# Mutating a nanobody against the FAD assembly factor SdhE

The target was the FAD assembly factor SdhE from Sterolibacterium.

Target sequence: MNMNPPVLSPGRLRWHSRRALLELDLVLERFWQRQEQDGKPLDDEQAQILGELLQLEDHDLWDMLCGRQAVADPRWQALVATLAKV

Starting nanobody (VHH): QVQLVESGGGLVQAGGSLRLSCAASGNIPSSYYVGWYRQTPGSQRELVATIRSDGGNYAGNTNYVDSVKGRFTISGDNAKNTVYLQMSSLKPEDTAVYYCNLDQFDEATGDYYEYWGQGTQVTVSS

Predicted complex (target, then binder):
């Protein structure tokens, strides 16, 4: 039995991607625009990891994306790297 | 379905002021995010200012790009389903078509929607 929290829907993930920190908001919006252009939905693992990242406060997430802070969880590394390149 | 109508653009002298309006109509849930963007020919749309409503609460949910901080103010009027961009100390560099974007989230269905207006021209003469 999987005891992890349920994976958030794509709509809820996109809603939680709208952030008060402007630079972070722009990065996440570019990510979603690329996802729409590719037509390739996030798999369950990617969606769960994105949900975990979006629970972080803006400054913590931004510091990981810009390299001021180490990636706290090795599972996050691939998605953080993707977000840093958008 | 939501429709957005921008208004308030026009020609103004440098140093002048304009107030843009983005009026939303249709079924608008209490959770939404509105952005003002601007675009010059040959360039991508650029974000200018944002305001967020989480359950009808606007407090503390505004943001601006550095080039407009202190000159532009975004605000909302929930009773009118309208978001405003008050632009002051206008510069020729602010000349652009200004677009209103509304993102909304329906808690009951989990659906996310994005709408754009048709744009309003702002021209700032030197």
């Amino acid at each position: 039995m999987n005891m992890n929290p349920p994976v958030l829907s794509p709509g809820r993930l996109r809603w939680h991607s709208r952030r008060a920190l402007l630079e972070l908001d722009l990065v996440l919006e570019r990510f979603w625009q690329r996802q729409e252009q590719d037509g390739k939905p996030l798999d369950d693992e990617q969606a769960q990891i994105l949900g975990e990242l979006l629970q972080l406060e803006d400054h913590d997430l931004w510091d990981m994306l810009c390299g001021r802070q180490a990636v706290a969880d090795p599972r996050w590394q691939a998605l953080v790297a993707t977000l840093a390149k958008v | 379905q939501v429709q957005l109508v921008e208004s308030g653009g026009g020609l103004v002298q440098a140093g002048g002021s304009l107030r843009l309006s983005c009026a939303a109509s249709g079924n608008i849930p209490s959770s939404y995010y509105v952005g003002w963007y601007r675009q010059t020919p040959g360039s991508q749309r650029e974000l200018v200012a944002t305001i967020r409503s989480d359950g009808g609460n606007y407090a503390g949910n505004t943001n601006y790009v550095d080039s407009v901080k202190g000159r532009f103010t975004i605000s909302g009027d929930n009773a009118k389903n309208t978001v405003y961009l008050q632009m002051s100390s206008l510069k020729p560099e602010d000349t652009a078509v200004y677009y209103c974007n509304l993102d909304q989230f329906d808690e009951a269905t989990g659906d996310y929607y994005e709408y754009w207006g048709q744009g309003t021209q702002v021209t700032v003469s030197s």

Residues are numbered sequentially along each chain, not by an antibody scheme. Every structure and outcome here came from a computed view of the interface, and none from a laboratory measurement.

## The site

The site centred on a target helix bearing Gly11, Arg12, Arg14 and Trp15, followed by a loop containing Arg18. The nanobody surrounded the target's Trp15 with Ser31 and Tyr33 from its CDR1 loop and Phe105 and Tyr112 from CDR3, while acidic CDR3 residues paired with the arginines. Further along the target, Ala20, Leu22 and Leu26 met the nanobody framework, and Asp25 and Glu29 added negative charge.

Each trial mutated the incumbent, meaning the best nanobody so far, and was judged against it.

## Trial 1: Tyr32Thr

Tyr32 in CDR1 only grazed the target's Trp15. Threonine here was predicted to destabilize the complex. The variant could not be placed reliably on the target, a result that so marginal a contact did not explain.

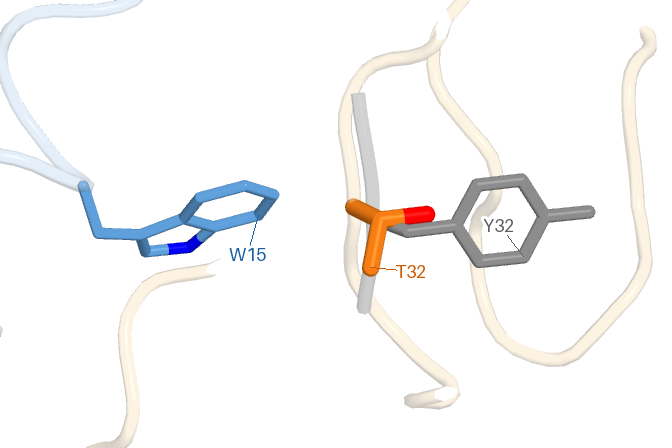
Tyr32Thr overlaid on the earlier pose, with the old side chain gray, the new one orange and target Trp15 blue. Throughout, dashed lines are the polar contacts of just the one model drawn; the description keeps to bonds found in a majority of the models.

## Trial 2: Arg52Gln

Arg52 in CDR2 lay against the target's Arg18 and hydrogen-bonded to its backbone. The glutamine variant was expected to be a weaker binder. No dependable binding geometry emerged, perhaps because glutamine, although a hydrogen bond donor, lacks arginine's reach.

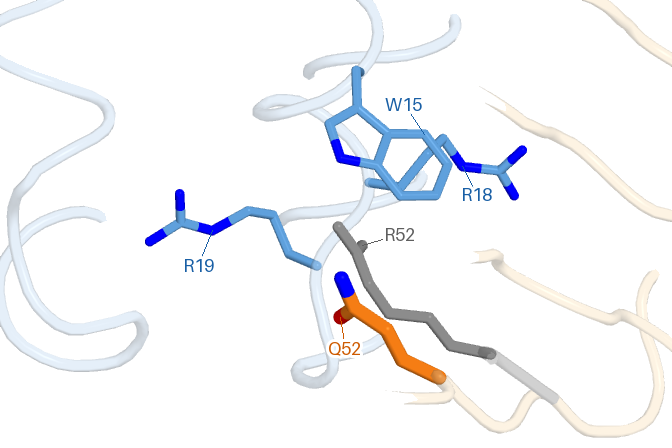
Arg52Gln with target Trp15, Arg18 and Arg19.

## Trial 3: Arg52Leu

Leucine next replaced the same arginine, the partner of the target's Arg18 backbone. The prediction was a less stable complex, with no clear docking arrangement. Leucine's side chain cannot hydrogen-bond, so both substitutions suggested a need for a long donor.

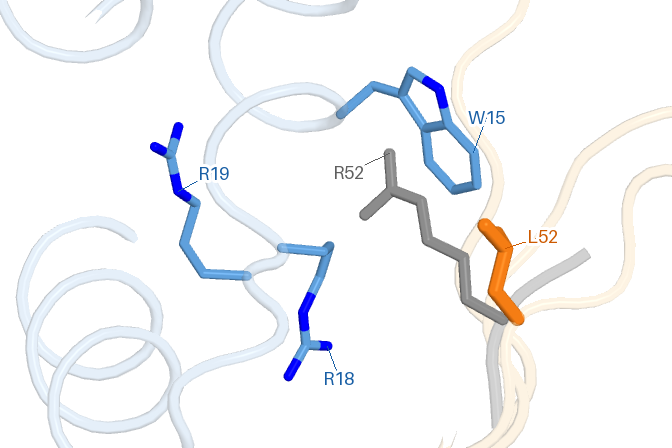
Arg52Leu overlaid on the earlier pose, with target Trp15, Arg18 and Arg19.

## Trial 4: Tyr33Asp

Tyr33 in CDR1 packed against the target's Trp15 and Arg18 and hydrogen-bonded to Arg18 and Asp25. Aspartate was expected to make a weaker binder, and its placement was uncertain. Losing the ring probably cost packing, and the new carboxylate may have repelled Asp25.

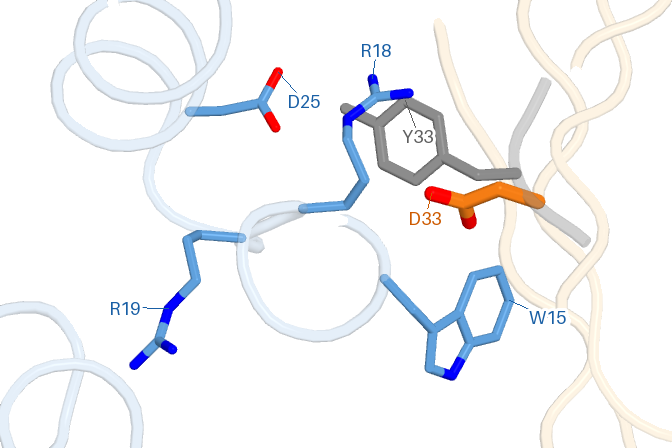
Tyr33Asp with target Trp15, Arg18, Arg19 and Asp25.

## Trial 5: Ser31Leu

Ser31 in CDR1 rested on the target's Trp15. Mutation to leucine was predicted to destabilize the complex and left no trustworthy pose. Leucine often suits a tryptophan neighbour, but there may have been too little room here.

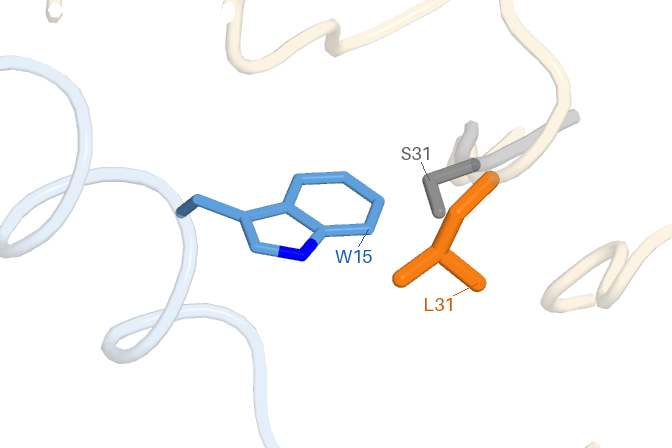
Ser31Leu overlaid on the earlier pose, with target Trp15.

## Trial 6: Tyr112Arg

Tyr112 in CDR3 covered Gly11, Arg14 and Trp15 on the target helix. With arginine, the nanobody was expected to be a weaker binder and could not be docked with confidence. A positive charge beside the target's Arg14 was plausibly a poor exchange for an aromatic ring.

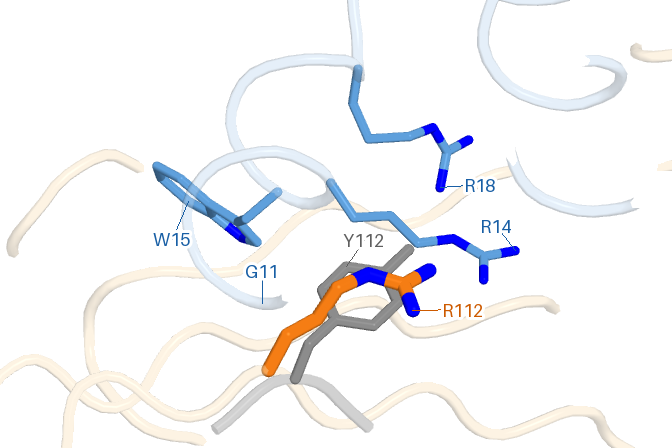
Tyr112Arg with target Gly11, Arg14, Trp15 and Arg18.

## Trial 7: Tyr32Met

Methionine took the place of Tyr32, at the fringe of the target's Trp15. Predicted stability was about the same, and the starting design remained the incumbent. Met32 made equally little contact, and the binder's Tyr33 lost its hydrogen bond to the target's Arg18 at no evident cost.

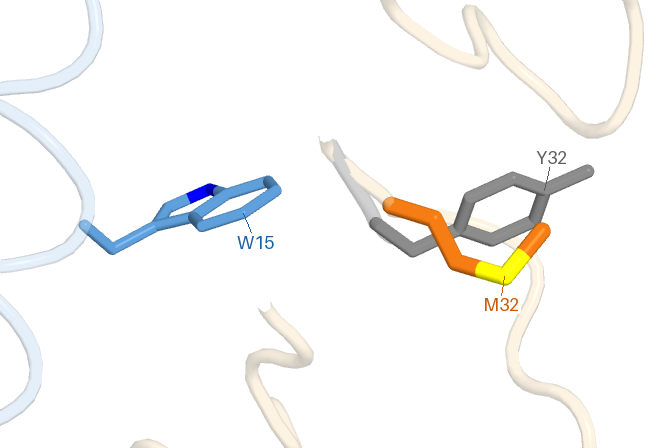
Tyr32Met with target Trp15.

## Trial 8: Gly110Glu

Gly110 in CDR3 made only glancing contact with the target's Ser9, Gly11 and Arg12. Glutamate was predicted to stabilize the complex greatly, and this variant became the incumbent.

Glu110 packed against the target's Ser9, hydrogen-bonded to it and formed a salt bridge with Arg12. These contacts may have helped, but glycine is also unusually flexible, and simply replacing it may have steadied the loop.

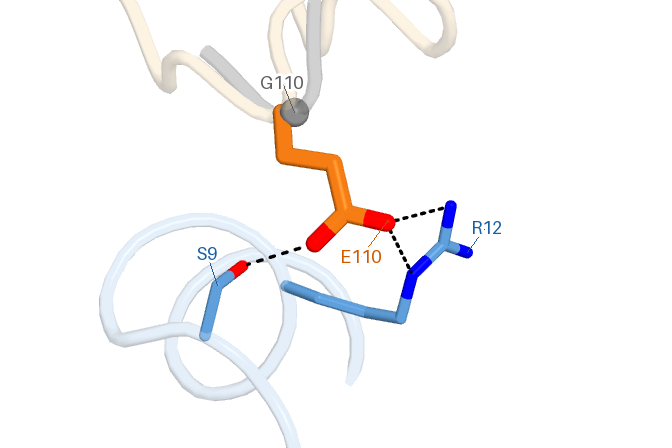
Gly110Glu with target Ser9 and Arg12.

## Trial 9: Phe105Glu

Phe105 in CDR3 sat against the target's Gly11, Arg12 and Trp15. The glutamate variant was expected to be a much weaker binder, with no reliable bound structure. Despite the nearby arginine, this patch probably needed nonpolar cover, and burying a carboxylate is costly.

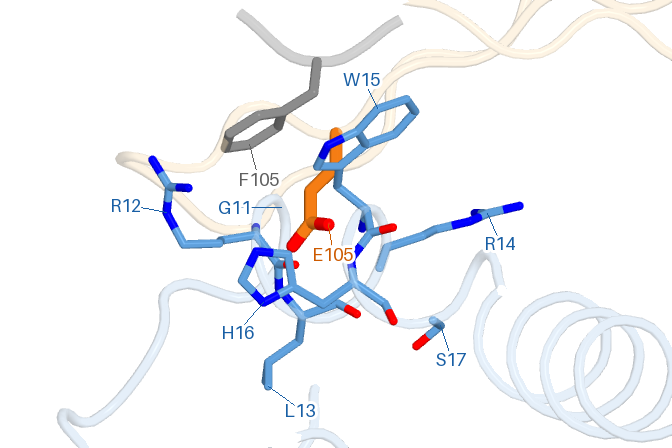
Phe105Glu overlaid on the earlier pose, with target residues Gly11 through Ser17.

## Trial 10: Tyr112Ile

Isoleucine replaced the tyrosine that spanned the target's Gly11, Arg14 and Trp15. Severe destabilization was predicted, and the nanobody's position was unresolved. Hydrophobicity alone seemed insufficient, perhaps because a short, branched side chain cannot lie across the helix as a flat ring does.

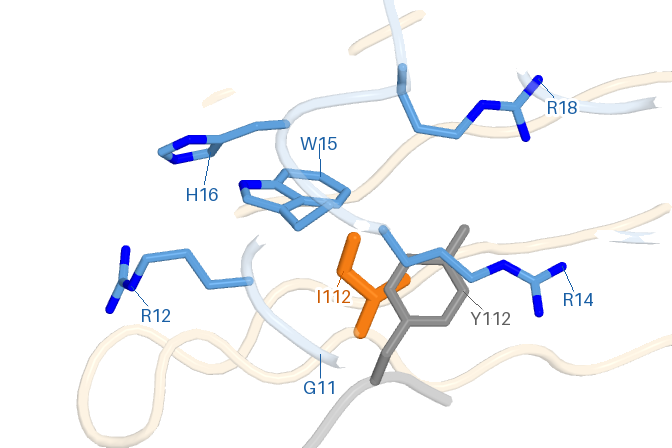
Tyr112Ile overlaid on the earlier pose, with target residues including Gly11, Arg14 and Trp15.

## Trial 11: Glu114Lys

Glu114 in CDR3 formed a salt bridge with the target's Arg14 but also lay near its Glu29 and Glu36. Reversing the charge was predicted to stabilize the complex, so Lys114 joined Glu110 in the incumbent.

The lysine paired with the target's Glu29 while approaching the like charges of Arg14 and Arg18. Either residue thus met both attraction and repulsion, and the gain may have come mainly from removing an acid from acidic neighbours.

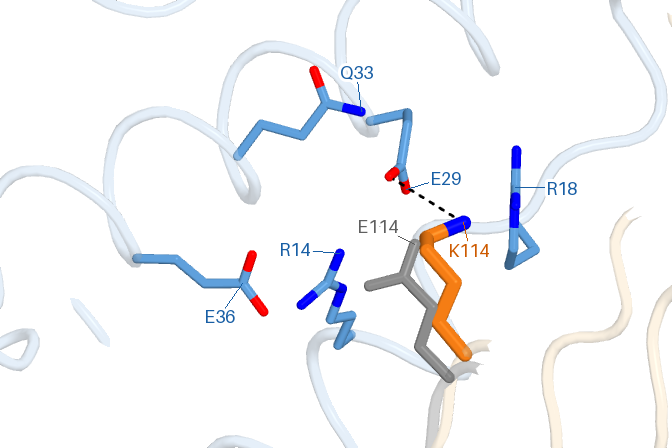
Glu114Lys with target Arg14, Arg18, Glu29, Gln33 and Glu36.

## Trial 12: Tyr32Thr

Threonine was tried again at Tyr32, which still only brushed the target's Trp15. This time the variant was expected to bind about as well as the incumbent, and it was not kept. Thr32 stayed peripheral. The contrast with trial 1 suggested that a mutation's effect can depend on the rest of the design.

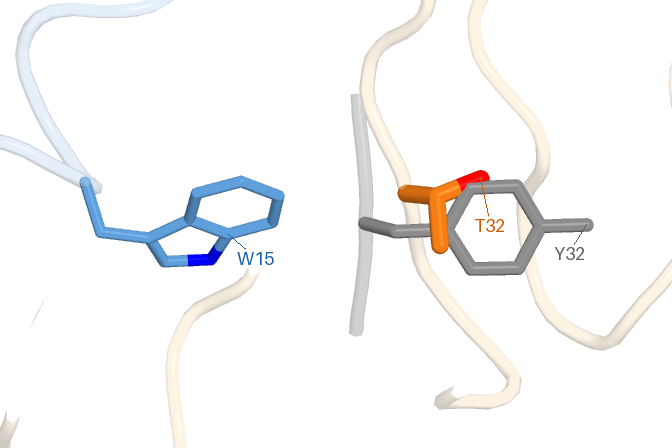
Tyr32Thr with target Trp15.

## Trial 13: Glu107Trp

Glu107 in CDR3 held a salt bridge with the target's Arg12. Tryptophan left predicted stability essentially unchanged, so glutamate stayed. The new ring lay against the target's Arg12 and Trp15, and this packing may have offset the lost charge pair.

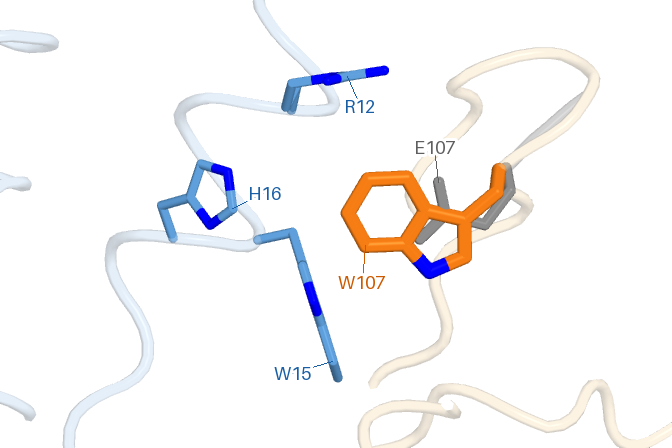
Glu107Trp with target Arg12, Trp15 and His16.

## Trial 14: Lys114Ser

Lys114 bridged to the target's Glu29, close to Arg14 and Arg18. Serine was predicted neither to stabilize nor to destabilize the complex, and lysine was retained.

Ser114 made no lasting target contact, and the binder's Ser31 lost its packing with the target's Trp15. That serine could match lysine supported the idea that removing Glu114 had mattered more than making a new salt bridge.

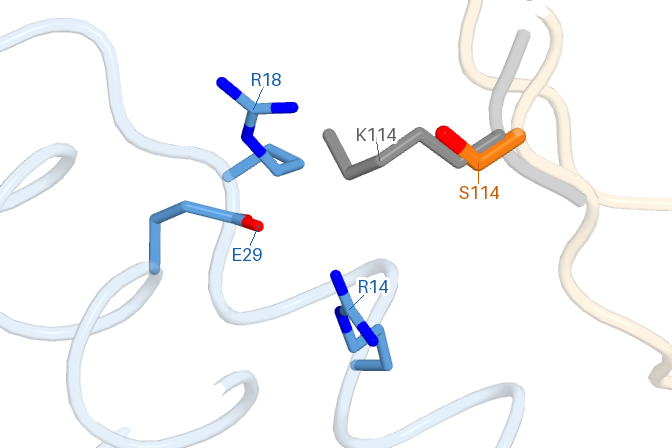
Lys114Ser with target Arg14, Arg18 and Glu29.

## Trial 15: Tyr112Met

Tyr112, lying over the target's Gly11, Arg14 and Trp15, was changed to methionine. The result was expected to be a far weaker binder.

Met112 still reached the target's Arg14 and Trp15, but not Gly11. Elsewhere, the binder's Ser31 came off Trp15, its Tyr33 gained a hydrogen bond to the backbone of target Arg19, and its Glu110 backbone gained one to target Ser9. These additions apparently could not make up for the ring's broad coverage.

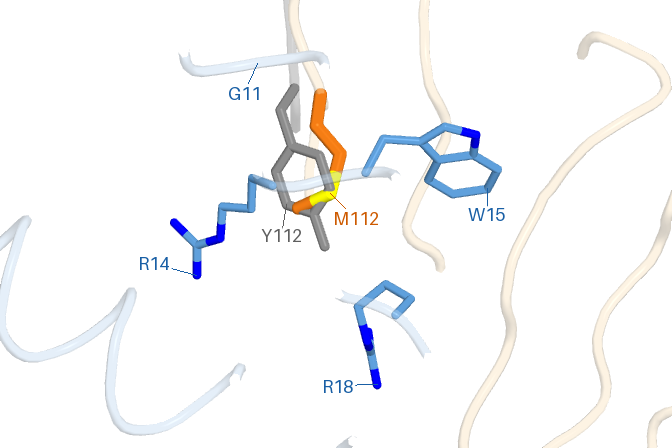
Tyr112Met with target Gly11, Arg14, Trp15 and Arg18.

## Trial 16: Phe105Met

Methionine was then substituted for Phe105, which contacted the target's Gly11, Arg12 and Trp15. Expected binding was about equal, and the incumbent stood. Met105 preserved those contacts, while the binder's Glu110 added packing against the target's Arg12. Position 105 therefore seemed to need nonpolar bulk, though not necessarily a ring.

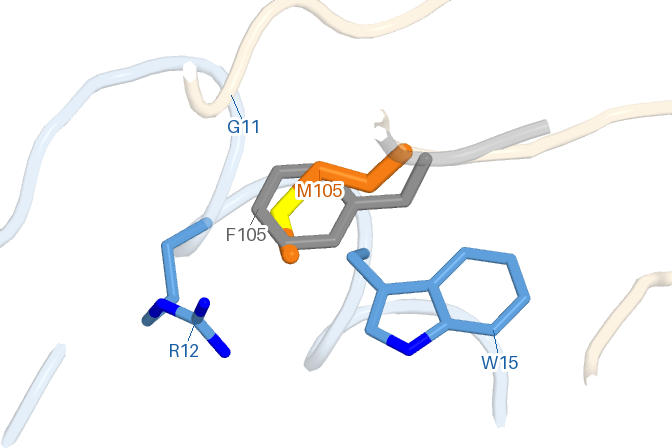
Phe105Met with target Gly11, Arg12 and Trp15.

## Trial 17: Glu110His

Glu110 engaged the target's Ser9 through packing and a hydrogen bond, and Arg12 through a salt bridge. Histidine made no appreciable difference to predicted stability and was not adopted.

His110 only skimmed the target's Ser9, Gly11 and Arg12, much as glycine had. Glutamate's contacts thus appeared dispensable, and the gain in trial 8 may have owed more to replacing glycine.

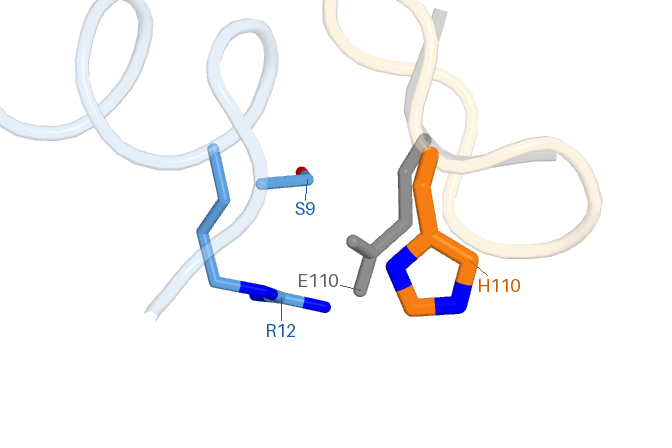
Glu110His with target Ser9 and Arg12.

## Trial 18: Tyr112Arg

Arginine was retried at Tyr112, still seated on the target's Gly11, Arg14 and Trp15, now with Glu110 and Lys114 in the binder. It was predicted to destabilize the complex sharply, and again no credible pose emerged. The carried mutations evidently had not relieved the dependence on tyrosine.

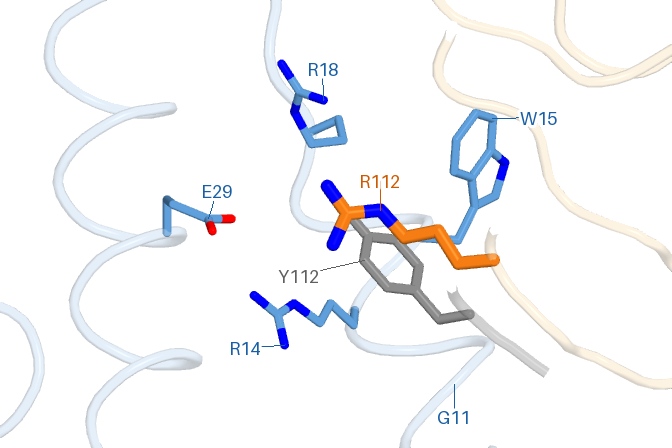
Tyr112Arg with target Gly11, Arg14, Trp15, Arg18 and Glu29.

## Trial 19: Asp103Leu

Asp103 in CDR3 formed a salt bridge with the target's Arg18 while sitting near its Glu29. The leucine variant was expected to be a weaker binder.

Leu103 packed against the target's Arg18, and the binder's Lys114 no longer lay close to that arginine. In contrast to position 114, the salt bridge here was probably worth more than relief from nearby like charges.

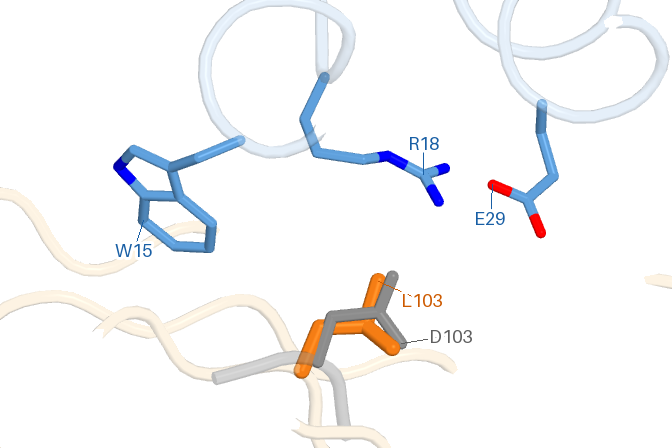
Asp103Leu with target Trp15, Arg18 and Glu29.

## The resulting design

The best design overall carried Gly110Glu and Glu114Lys. It was expected to be a much stronger binder than the starting nanobody, although its interface was predicted with only moderate confidence.

Final sequence: QVQLVESGGGLVQAGGSLRLSCAASGNIPSSYYVGWYRQTPGSQRELVATIRSDGGNYAGNTNYVDSVKGRFTISGDNAKNTVYLQMSSLKPEDTAVYYCNLDQFDEATEDYYKYWGQGTQVTVSS

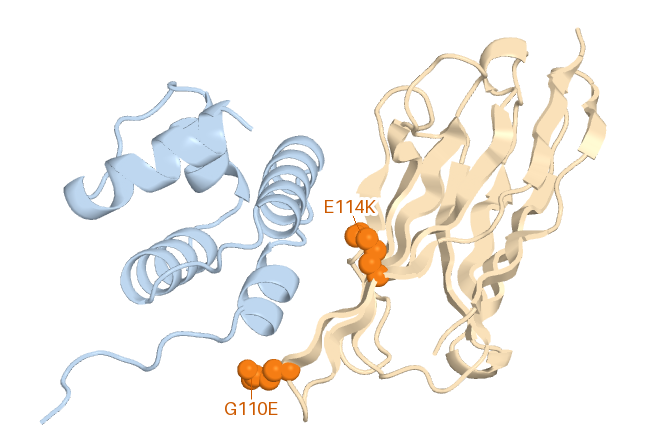
The whole final complex, with the target pale blue, the binder pale orange and its mutated side chains Glu110 and Lys114 as orange spheres.

## What this target wants from a binder

The predictions favored close packing around the target's Gly11 and Trp15. Binder position 112 did best with tyrosine, since arginine, isoleucine and methionine all fell short. Position 105 accepted phenylalanine or methionine, but not glutamate. Around the target's Arg18, they favored the binder's aromatic, hydrogen-bonding Tyr33, its long donor Arg52 and its acidic Asp103.

Other binder positions allowed more choice: glutamate or histidine at 110, lysine or serine at 114, and glutamate or tryptophan at 107. Position 32 made little contact, although threonine was tolerated there only in the later design.

The predictions argued against leaving glycine at 110, keeping glutamate at 114 near the target's Glu29 and Glu36, or enlarging the binder's Ser31 to leucine. Above all, they disfavored trading the binder's aromatic residues at 33, 105 and 112 for charged ones, even with oppositely charged target residues nearby.